# Side-chain chemistry at the interface of a minibinder and a nuclear transport factor 2 family protein

A surface that mixes acidic and nonpolar groups makes competing demands on a binder, which must cover the hydrophobic side chains without stranding charges or backbone amides away from water. The site studied here, on a nuclear transport factor 2 family protein from Microbacteriaceae, posed this problem with a glutamate-rich helix, a cluster of nonpolar residues and a loop with exposed backbone.

Target sequence: MRRSHRLVAPAMLAALLLSGCVPSDPTPTPPPTPDATPVFASEEEALAAAEEAYGKYLETVAVVMADGGAKPERLRPLLTEELFEQESAGYEEFASNGWRGVGSTTFTMQLQRADLAAGGVVAYVCDDRSGLDIVDAEGRSVVLGDRPDLAASVVEFVWHDSLVLSSQEAWDGGGVC

Starting 65-residue minibinder: SRERIRRKYRELLVALRILRRALRRVSSSSSSSSSSSRRARRAILKAIRRVIGIIKFLKKYYGAV

Backbone model:
Amino acid sequence: MRRSHRLVAPAMLAALLLSGCVPSDPTPTPPPTPDATPVFASEEEALAAAEEAYGKYLETVAVVMADGGAKPERLRPLLTEELFEQESAGYEEFASNGWRGVGSTTFTMQLQRADLAAGGVVAYVCDDRSGLDIVDAEGRSVVLGDRPDLAASVVEFVWHDSLVLSSQEAWDGGGVC
Amino acid sequence: SRERIRRKYRELLVALRILRRALRRVSSSSSSSSSSSRRARRAILKAIRRVIGIIKFLKKYYGAV
């Protein structure tokens, strides 16, 4: 049997000669290191973080409302500056009327979208306000009789060392409450 | 006290109409690209967002109208 197949090496070896690693100093460039770890490892982690951030927001809202709208600055670390300014305007009106909140809001959340690398989260929320009342100085409810118990919204979070709420808009597309 | 809420809501809707009219006037001006016109437009938009913020707050906590 002819061993002409041991000549297969010449053509392949010629191709191997294109590598500069044979001659004198193959100092291979080290492989690049990964540049950054994503903020979230998974969508489940992103949703859990958003639920925690939104829960803290609602808890803080309940405290501010129980205090008659006083010191809304407690919300500042939970919101982007623009959203904080919008909500502070509401608490100024709240405080000027001598109102206060009684109870709290509960919620459920469904993930719409997450940017795992950057830490952005968009979620659907169903707020349940059936346990929240707003009363005047005489303890009488100022809530109009047509306030729904359940309200659907889309919330957006951005990452600033933690999730901060950047947007909440009413949702009228269904499937959330 | 519910009448106070309804009056405030009506006042905010009037303010919003006035601000939207002011925005249209500044935006349709022949000098609408000037730096003073752009500053006026930004100030009006900021006021609109504040009024909308208060309206959203009232709708959220006392009910839609």

All structures and effects on binding were computed, and none was measured. Each variant was made from the template, meaning the best design up to that point, and every edit was to the binder.

In the starting model, the binder's second helix lay along target residues A89 to F94 and ended near target M65, L132 and I134. Its first helix reached target E93, W99 and the loop segment from V142 to L144.

## The acidic helix and its margins

The R4E variant, with a reversed charge on the first helix, ranked about level with the starting design. Binder R4 had only grazed target N97, and the glutamate found no lasting partner, while binder I5 lost its contact with target V142. Position 4 appeared too peripheral for its charge to matter much, and the template was retained.

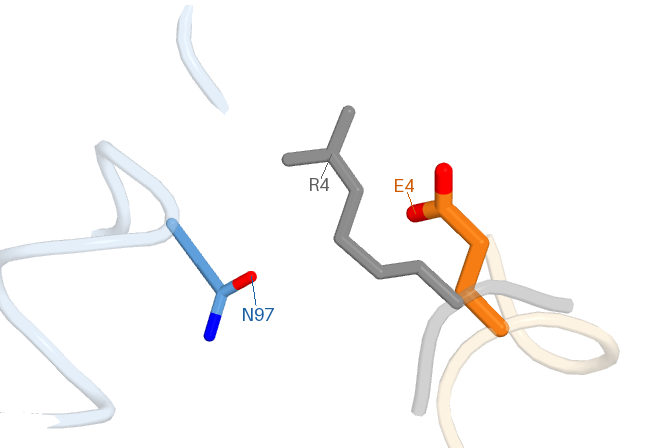
R4E beside target N97, with the old side chain in gray, the new one in orange and the target in blue. Here and below, any dashes link polar atoms that lie close in one sampled model; the text goes by what most predictions agree on, which may be fewer bonds.

Made together on the second helix, R49Y and R50D were predicted to be tolerated. Binder R49 had brushed target E82 and Q86, whereas the tyrosine rested on Q86 and hydrogen-bonded to the E82 backbone. The aspartate gave up the packing of binder R50 on target A89 and its salt bridge to E92. A gain may have offset a loss, but the edits were not separated, and neither was kept.

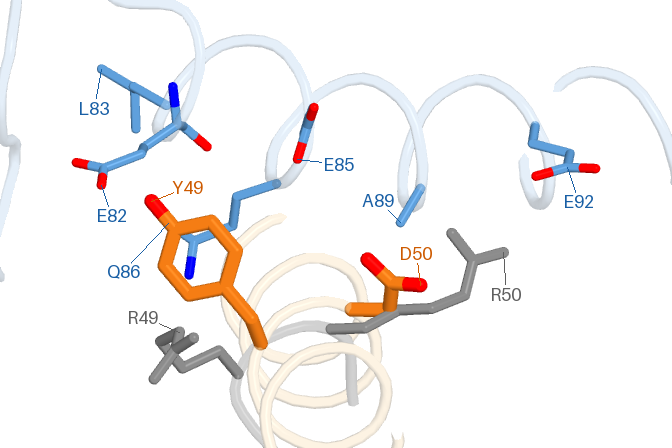
R49Y and R50D opposite target E82, E85, Q86, A89 and E92.

K8H, on the first helix, made no appreciable difference in silico and was set aside. The lysine had lain against target E93 and formed a salt bridge with it, while the shorter, largely neutral histidine scarcely reached it. This ion pair therefore seemed dispensable, as those exposed to water often are.

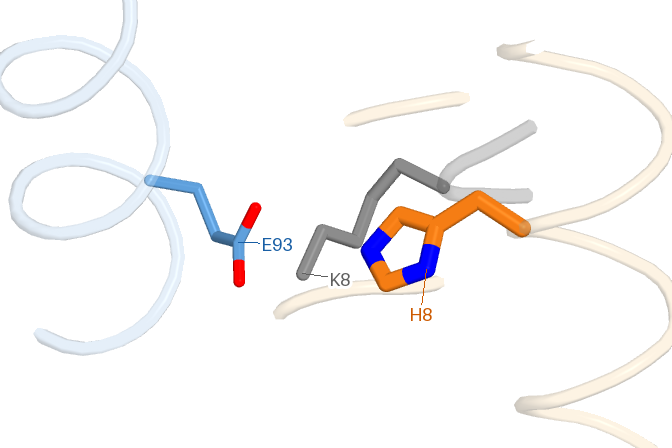
K8H next to target E93.

With G53R, on the second helix, the design ranked worse. Glycine had made only glancing contact with target Q86, and arginine packed against it. The added contact did not explain the decline, although a long side chain may have been awkward where the two helices approached closely. Glycine stayed.

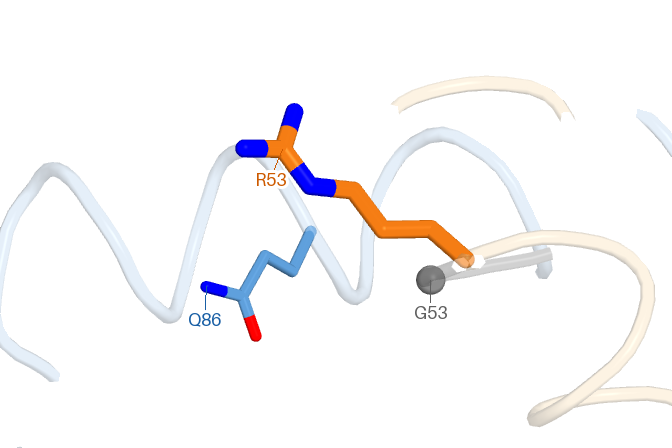
G53R facing target Q86.

## The exposed loop and the neighbouring helical face

The variant combining S30P and Y62N outperformed the template in silico. Position 30, in the binder's connecting loop, had no persistent target contact as either serine or proline. At the end of the second helix, binder Y62 had shared a backbone-to-backbone hydrogen bond with target L144. Asparagine preserved it, added a hydrogen bond to the backbone of target V142 and packed against target W99, which binder L58 now also reached.

A small amide is well suited to pairing with exposed backbone, so these contacts offered a plausible explanation, though an effect of proline on the binder's loop could not be excluded. Both edits entered the template.

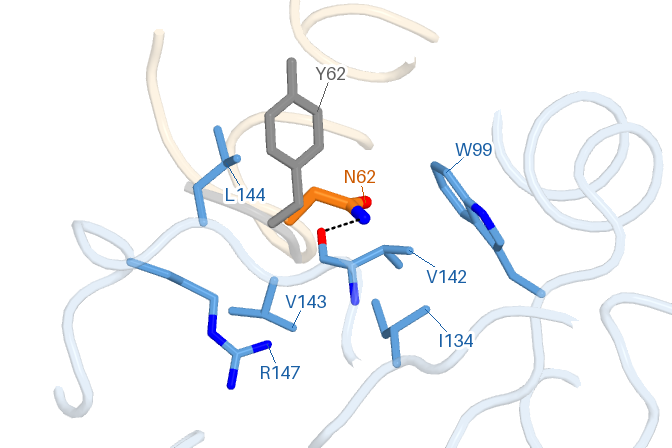
Y62N among target W99, V142, V143 and L144.

R2L, near the start of the first helix, left the ranking essentially unchanged. Arginine had hydrogen-bonded to the backbone of target V143 and leaned on L144, while leucine lay against both V142 and L144. Exchanging a polar bond for nonpolar contact appeared to be an even trade on this template, which kept its arginine.

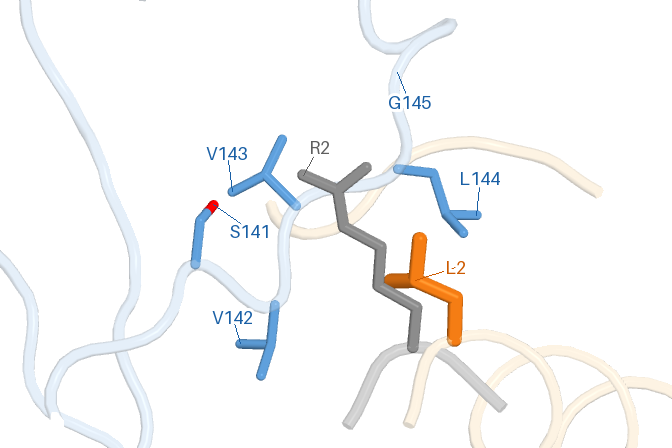
R2L alongside target V142, V143 and L144.

The G53T variant was predicted to bind worse and was discarded. Like arginine before it, threonine pressed on target Q86 where glycine had hardly touched. Two quite different side chains had now fared poorly, suggesting that little room was available at this position.

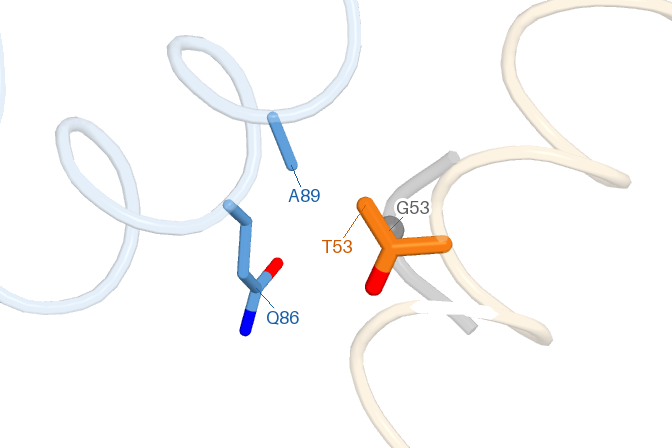
G53T near target Q86 and A89.

I54R on the second helix, paired with G63Y just beyond its end, underperformed in silico. Binder I54 had packed against target A89 and E93; arginine kept the A89 contact but met E93 through a salt bridge. Binder G63 had skimmed target L144, D146 and R147, and tyrosine skimmed only L144. The cost could have come from lost nonpolar packing or from losing glycine's backbone freedom, and neither edit was adopted.

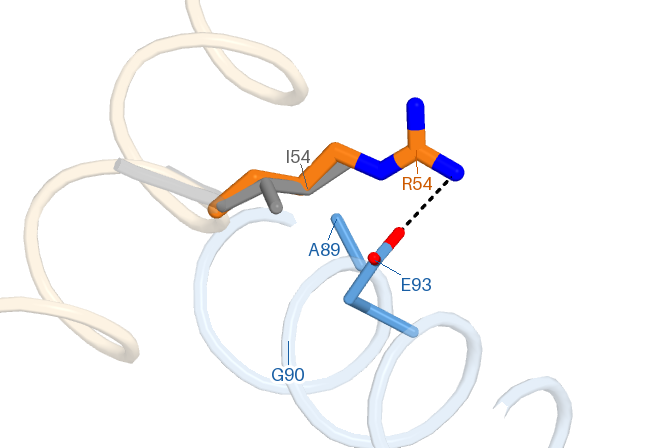
I54R over target A89, G90 and E93.

Enlarging a first-helix side chain through I5F was predicted to be damaging. Isoleucine had sat against target W99 and V142, but phenylalanine left both for L144. Since both side chains are hydrophobic, shape was the likelier cause, with the flat ring perhaps unable to occupy the same niche. The template kept I5.

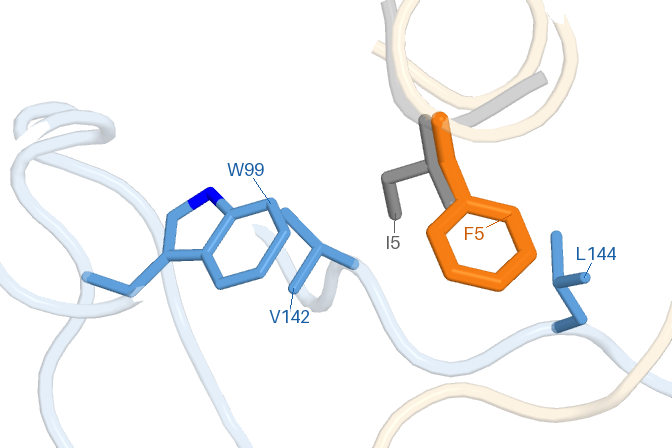
I5F with target W99, V142 and L144.

## The nonpolar cluster and its basic edge

Y61H, near the end of the second helix, ranked worse than the template. Tyrosine had spanned target M65, L132 and I134. Histidine retained M65 and the backbone hydrogen bond to target R147 but lost the other two, and binder F57 also parted from M65. A smaller, more polar ring was probably a poorer match for this hydrophobic patch, and it was not kept.

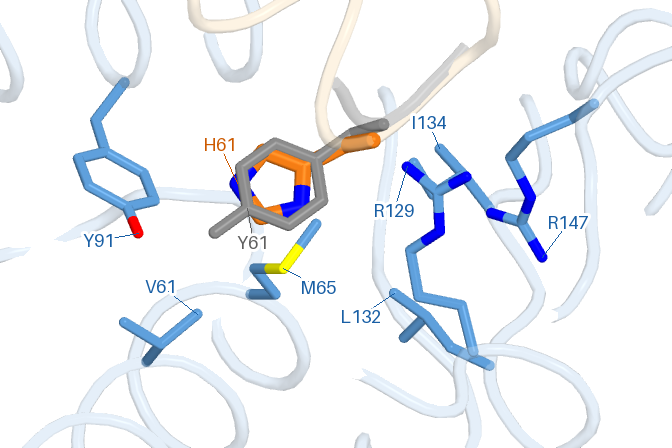
Y61H amid target M65, L132, I134 and R147.

A variant carrying R50K and Y61L also underperformed in silico and was dropped. Lysine reproduced the contacts of binder R50 with target A89 and E92. Leucine held the backbone bond to target R147 but packed on F94 in place of M65, L132 and I134. That rearrangement made position 61 the more likely source of the penalty, although the pairing left this unproven.

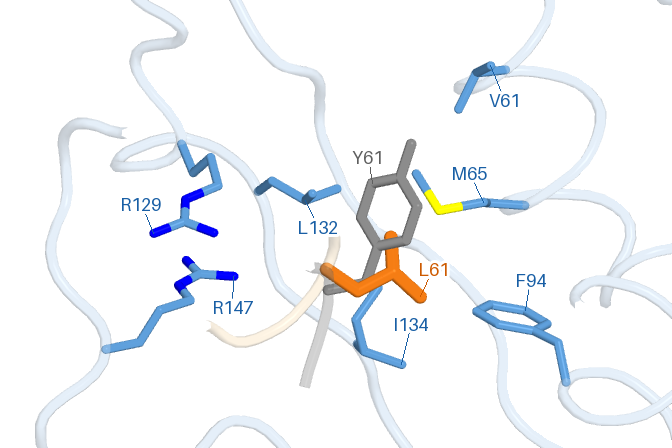
Y61L with target M65, F94, L132 and I134.

Y61M was predicted to be tolerated, without displacing the template. Methionine kept the contact with target M65 and the backbone bond to R147 while losing L132 and I134, much as histidine had, so the contacts did not account for the different outcomes. Its flexible, unbranched, nonpolar chain may have adapted to the cluster more readily than polar histidine or branched leucine.

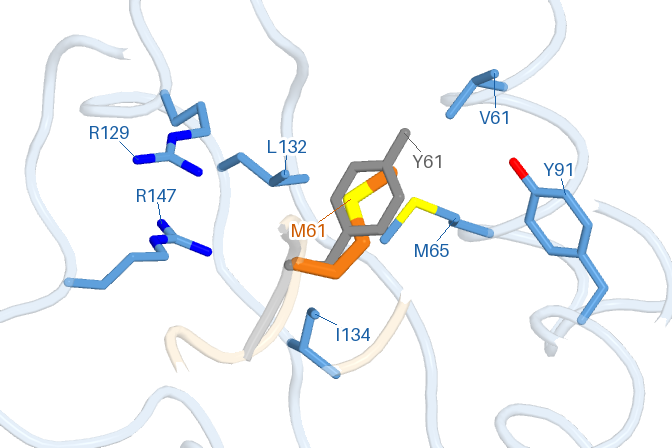
Y61M surrounded by target M65, L132, I134 and R147.

When K56R and N62D were introduced together, the design ranked far worse. Arginine maintained the salt bridge from binder position 56 to target E169. Aspartate, however, lost the asparagine's packing on target W99 and its hydrogen bonds to V142 and L144, and binder L58 came away from W99.

An aspartate side chain resembles asparagine in size, but it cannot donate a hydrogen bond to a backbone carbonyl, and its charge is costly to remove from water. This was the probable cause, though N62D was not tested alone. Both edits were rejected.

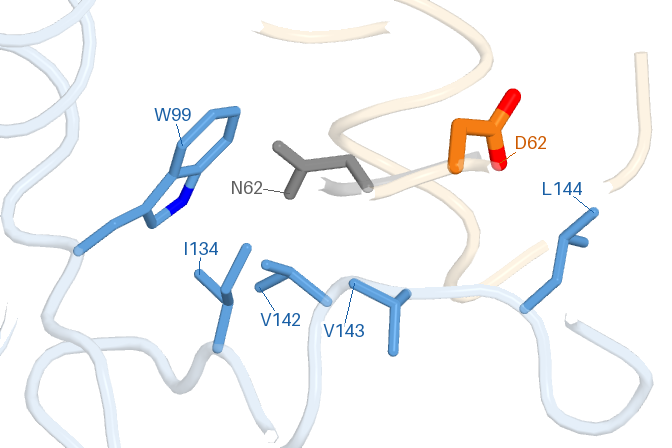
N62D beside target W99, V142 and L144.

K60L, in the last turn of the second helix, was predicted to be advantageous. Lysine had hydrogen-bonded to target Q168, but it had also packed against target R129, bringing positive charges together. Leucine kept the packing and gave up the hydrogen bond. Relief of the repulsion presumably outweighed that loss, since the hydrocarbon portion of an arginine can make a good partner for leucine. Binder F57 lost touch with target M65 here too, so that change alone did not mark a poorer design. This variant became the template.

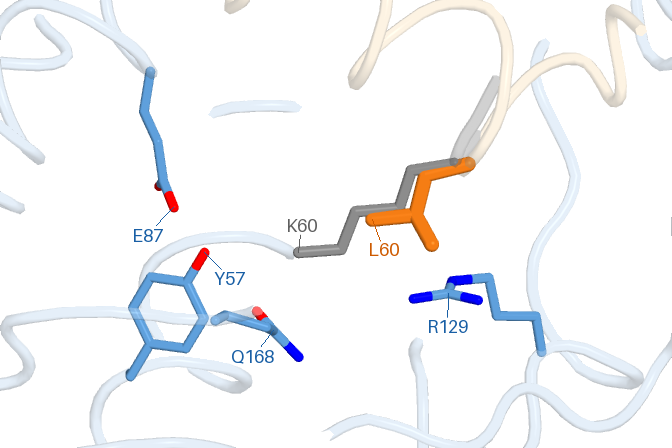
K60L near target R129 and Q168.

## The flanks and centre of the interface

On the second helix, I52T neither raised nor lowered the ranking appreciably. Isoleucine had been only marginally in contact with target Q86, and threonine settled against it. This flanking position seemed able to accept a small polar residue without profiting from it, and the edit was not carried forward.

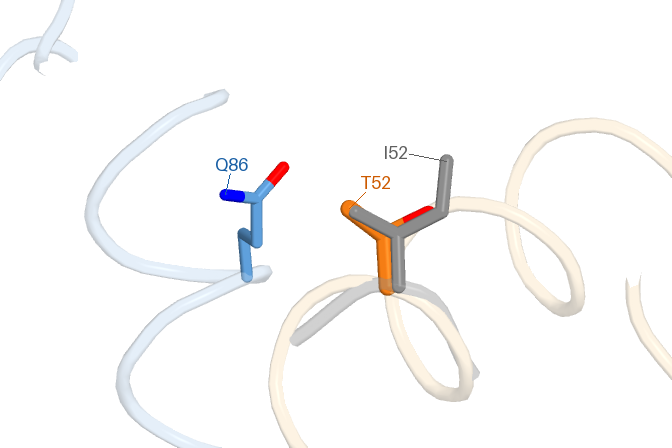
I52T adjacent to target Q86.

The combination of R2W and Y61D was predicted to bind far worse. Tryptophan stayed on target L144 but lacked the arginine's hydrogen bond to V143. Aspartate held none of the tyrosine's contacts with target M65, R129, L132, I134 or R147. The binder shifted as a whole, and its N62 disengaged from target W99 and V142. A carboxylate facing the nonpolar cluster was the most plausible cause, although the bulky tryptophan may have contributed. The template was left unchanged.

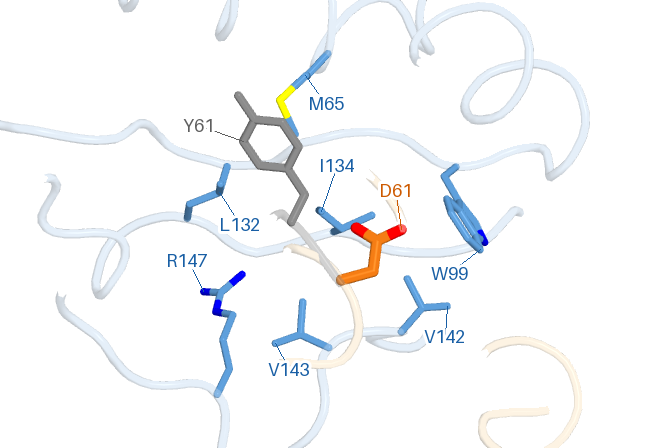
Y61D with target M65, W99, L132, I134 and R147.

R2L, now applied to the template containing L60, ranked better and was adopted. As before, leucine traded the hydrogen bond to target V143 for packing on V142 alongside L144. This time binder K8, F57 and Y61 also gained packing on target E93, E87 and F94 respectively, while binder K56 lost its salt bridge to target E169.

The two templates that received R2L differed only by K60L. The local contacts did not explain why the outcomes diverged, but the more distant changes suggested that the binder had seated itself differently with both leucines present.

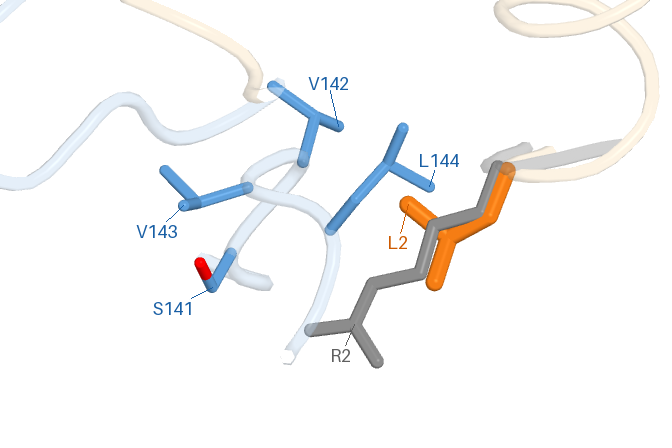
R2L against the target loop from S141 to L144.

Two edits to the second helix, K46R and F57I, were together predicted to be damaging. Binder K46 had lacked a stable partner, and arginine formed a salt bridge with target E85, although binder R49 lost its own with E82. Isoleucine retained the phenylalanine's contacts with target G90, Y91 and F94 but no longer reached M65 or E87. The broad ring probably covered this central surface better, though the two effects could not be separated. Neither edit was kept.

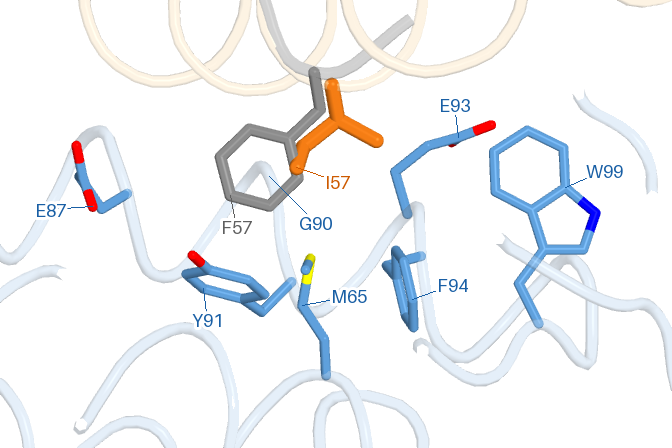
F57I among target M65, E87, G90, Y91 and F94.

## The interface as a whole

The best design carried R2L, S30P, K60L and Y62N. It ranked far better than the starting design, and its interface was predicted with confidence.

Final sequence: SLERIRRKYRELLVALRILRRALRRVSSSPSSSSSSSRRARRAILKAIRRVIGIIKFLKLYNGAV

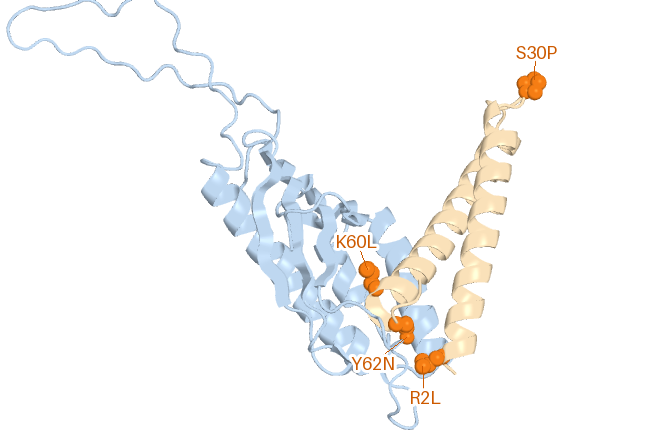
The final complex, with the target in pale blue, the binder in pale orange and the side chains that differ from the start as orange spheres.

The predictions favored an interface carried mainly by the end of the binder's second helix. Phenylalanine at position 57 covered target G90, Y91 and F94, and tyrosine at 61 reached M65, L132 and I134, with methionine the only tolerated replacement among those tried. Leucine was preferred to lysine at 60, beside target R129. The better designs had a neutral amide at 62, where it could bond to the target's loop backbone. On the first helix, the predictions favored isoleucine at 5 against target W99 and V142 and, once binder L60 was present, leucine at 2 against V142 and L144.

The same predictions argued against replacing binder G53 with a larger residue, against phenylalanine at 5 and against histidine at 61. Leucine at 61, isoleucine at 57, arginine at 54 and tyrosine at 63 were also suspect, though each was seen only in a paired edit. Charges at binder positions 4, 8, 49 and 50 could be altered with little net effect, despite the target's acidity. The steepest predicted losses came in the two paired variants that put aspartate at 61 or 62, making negative charge beside the nonpolar cluster and the loop backbone the chief feature to avoid.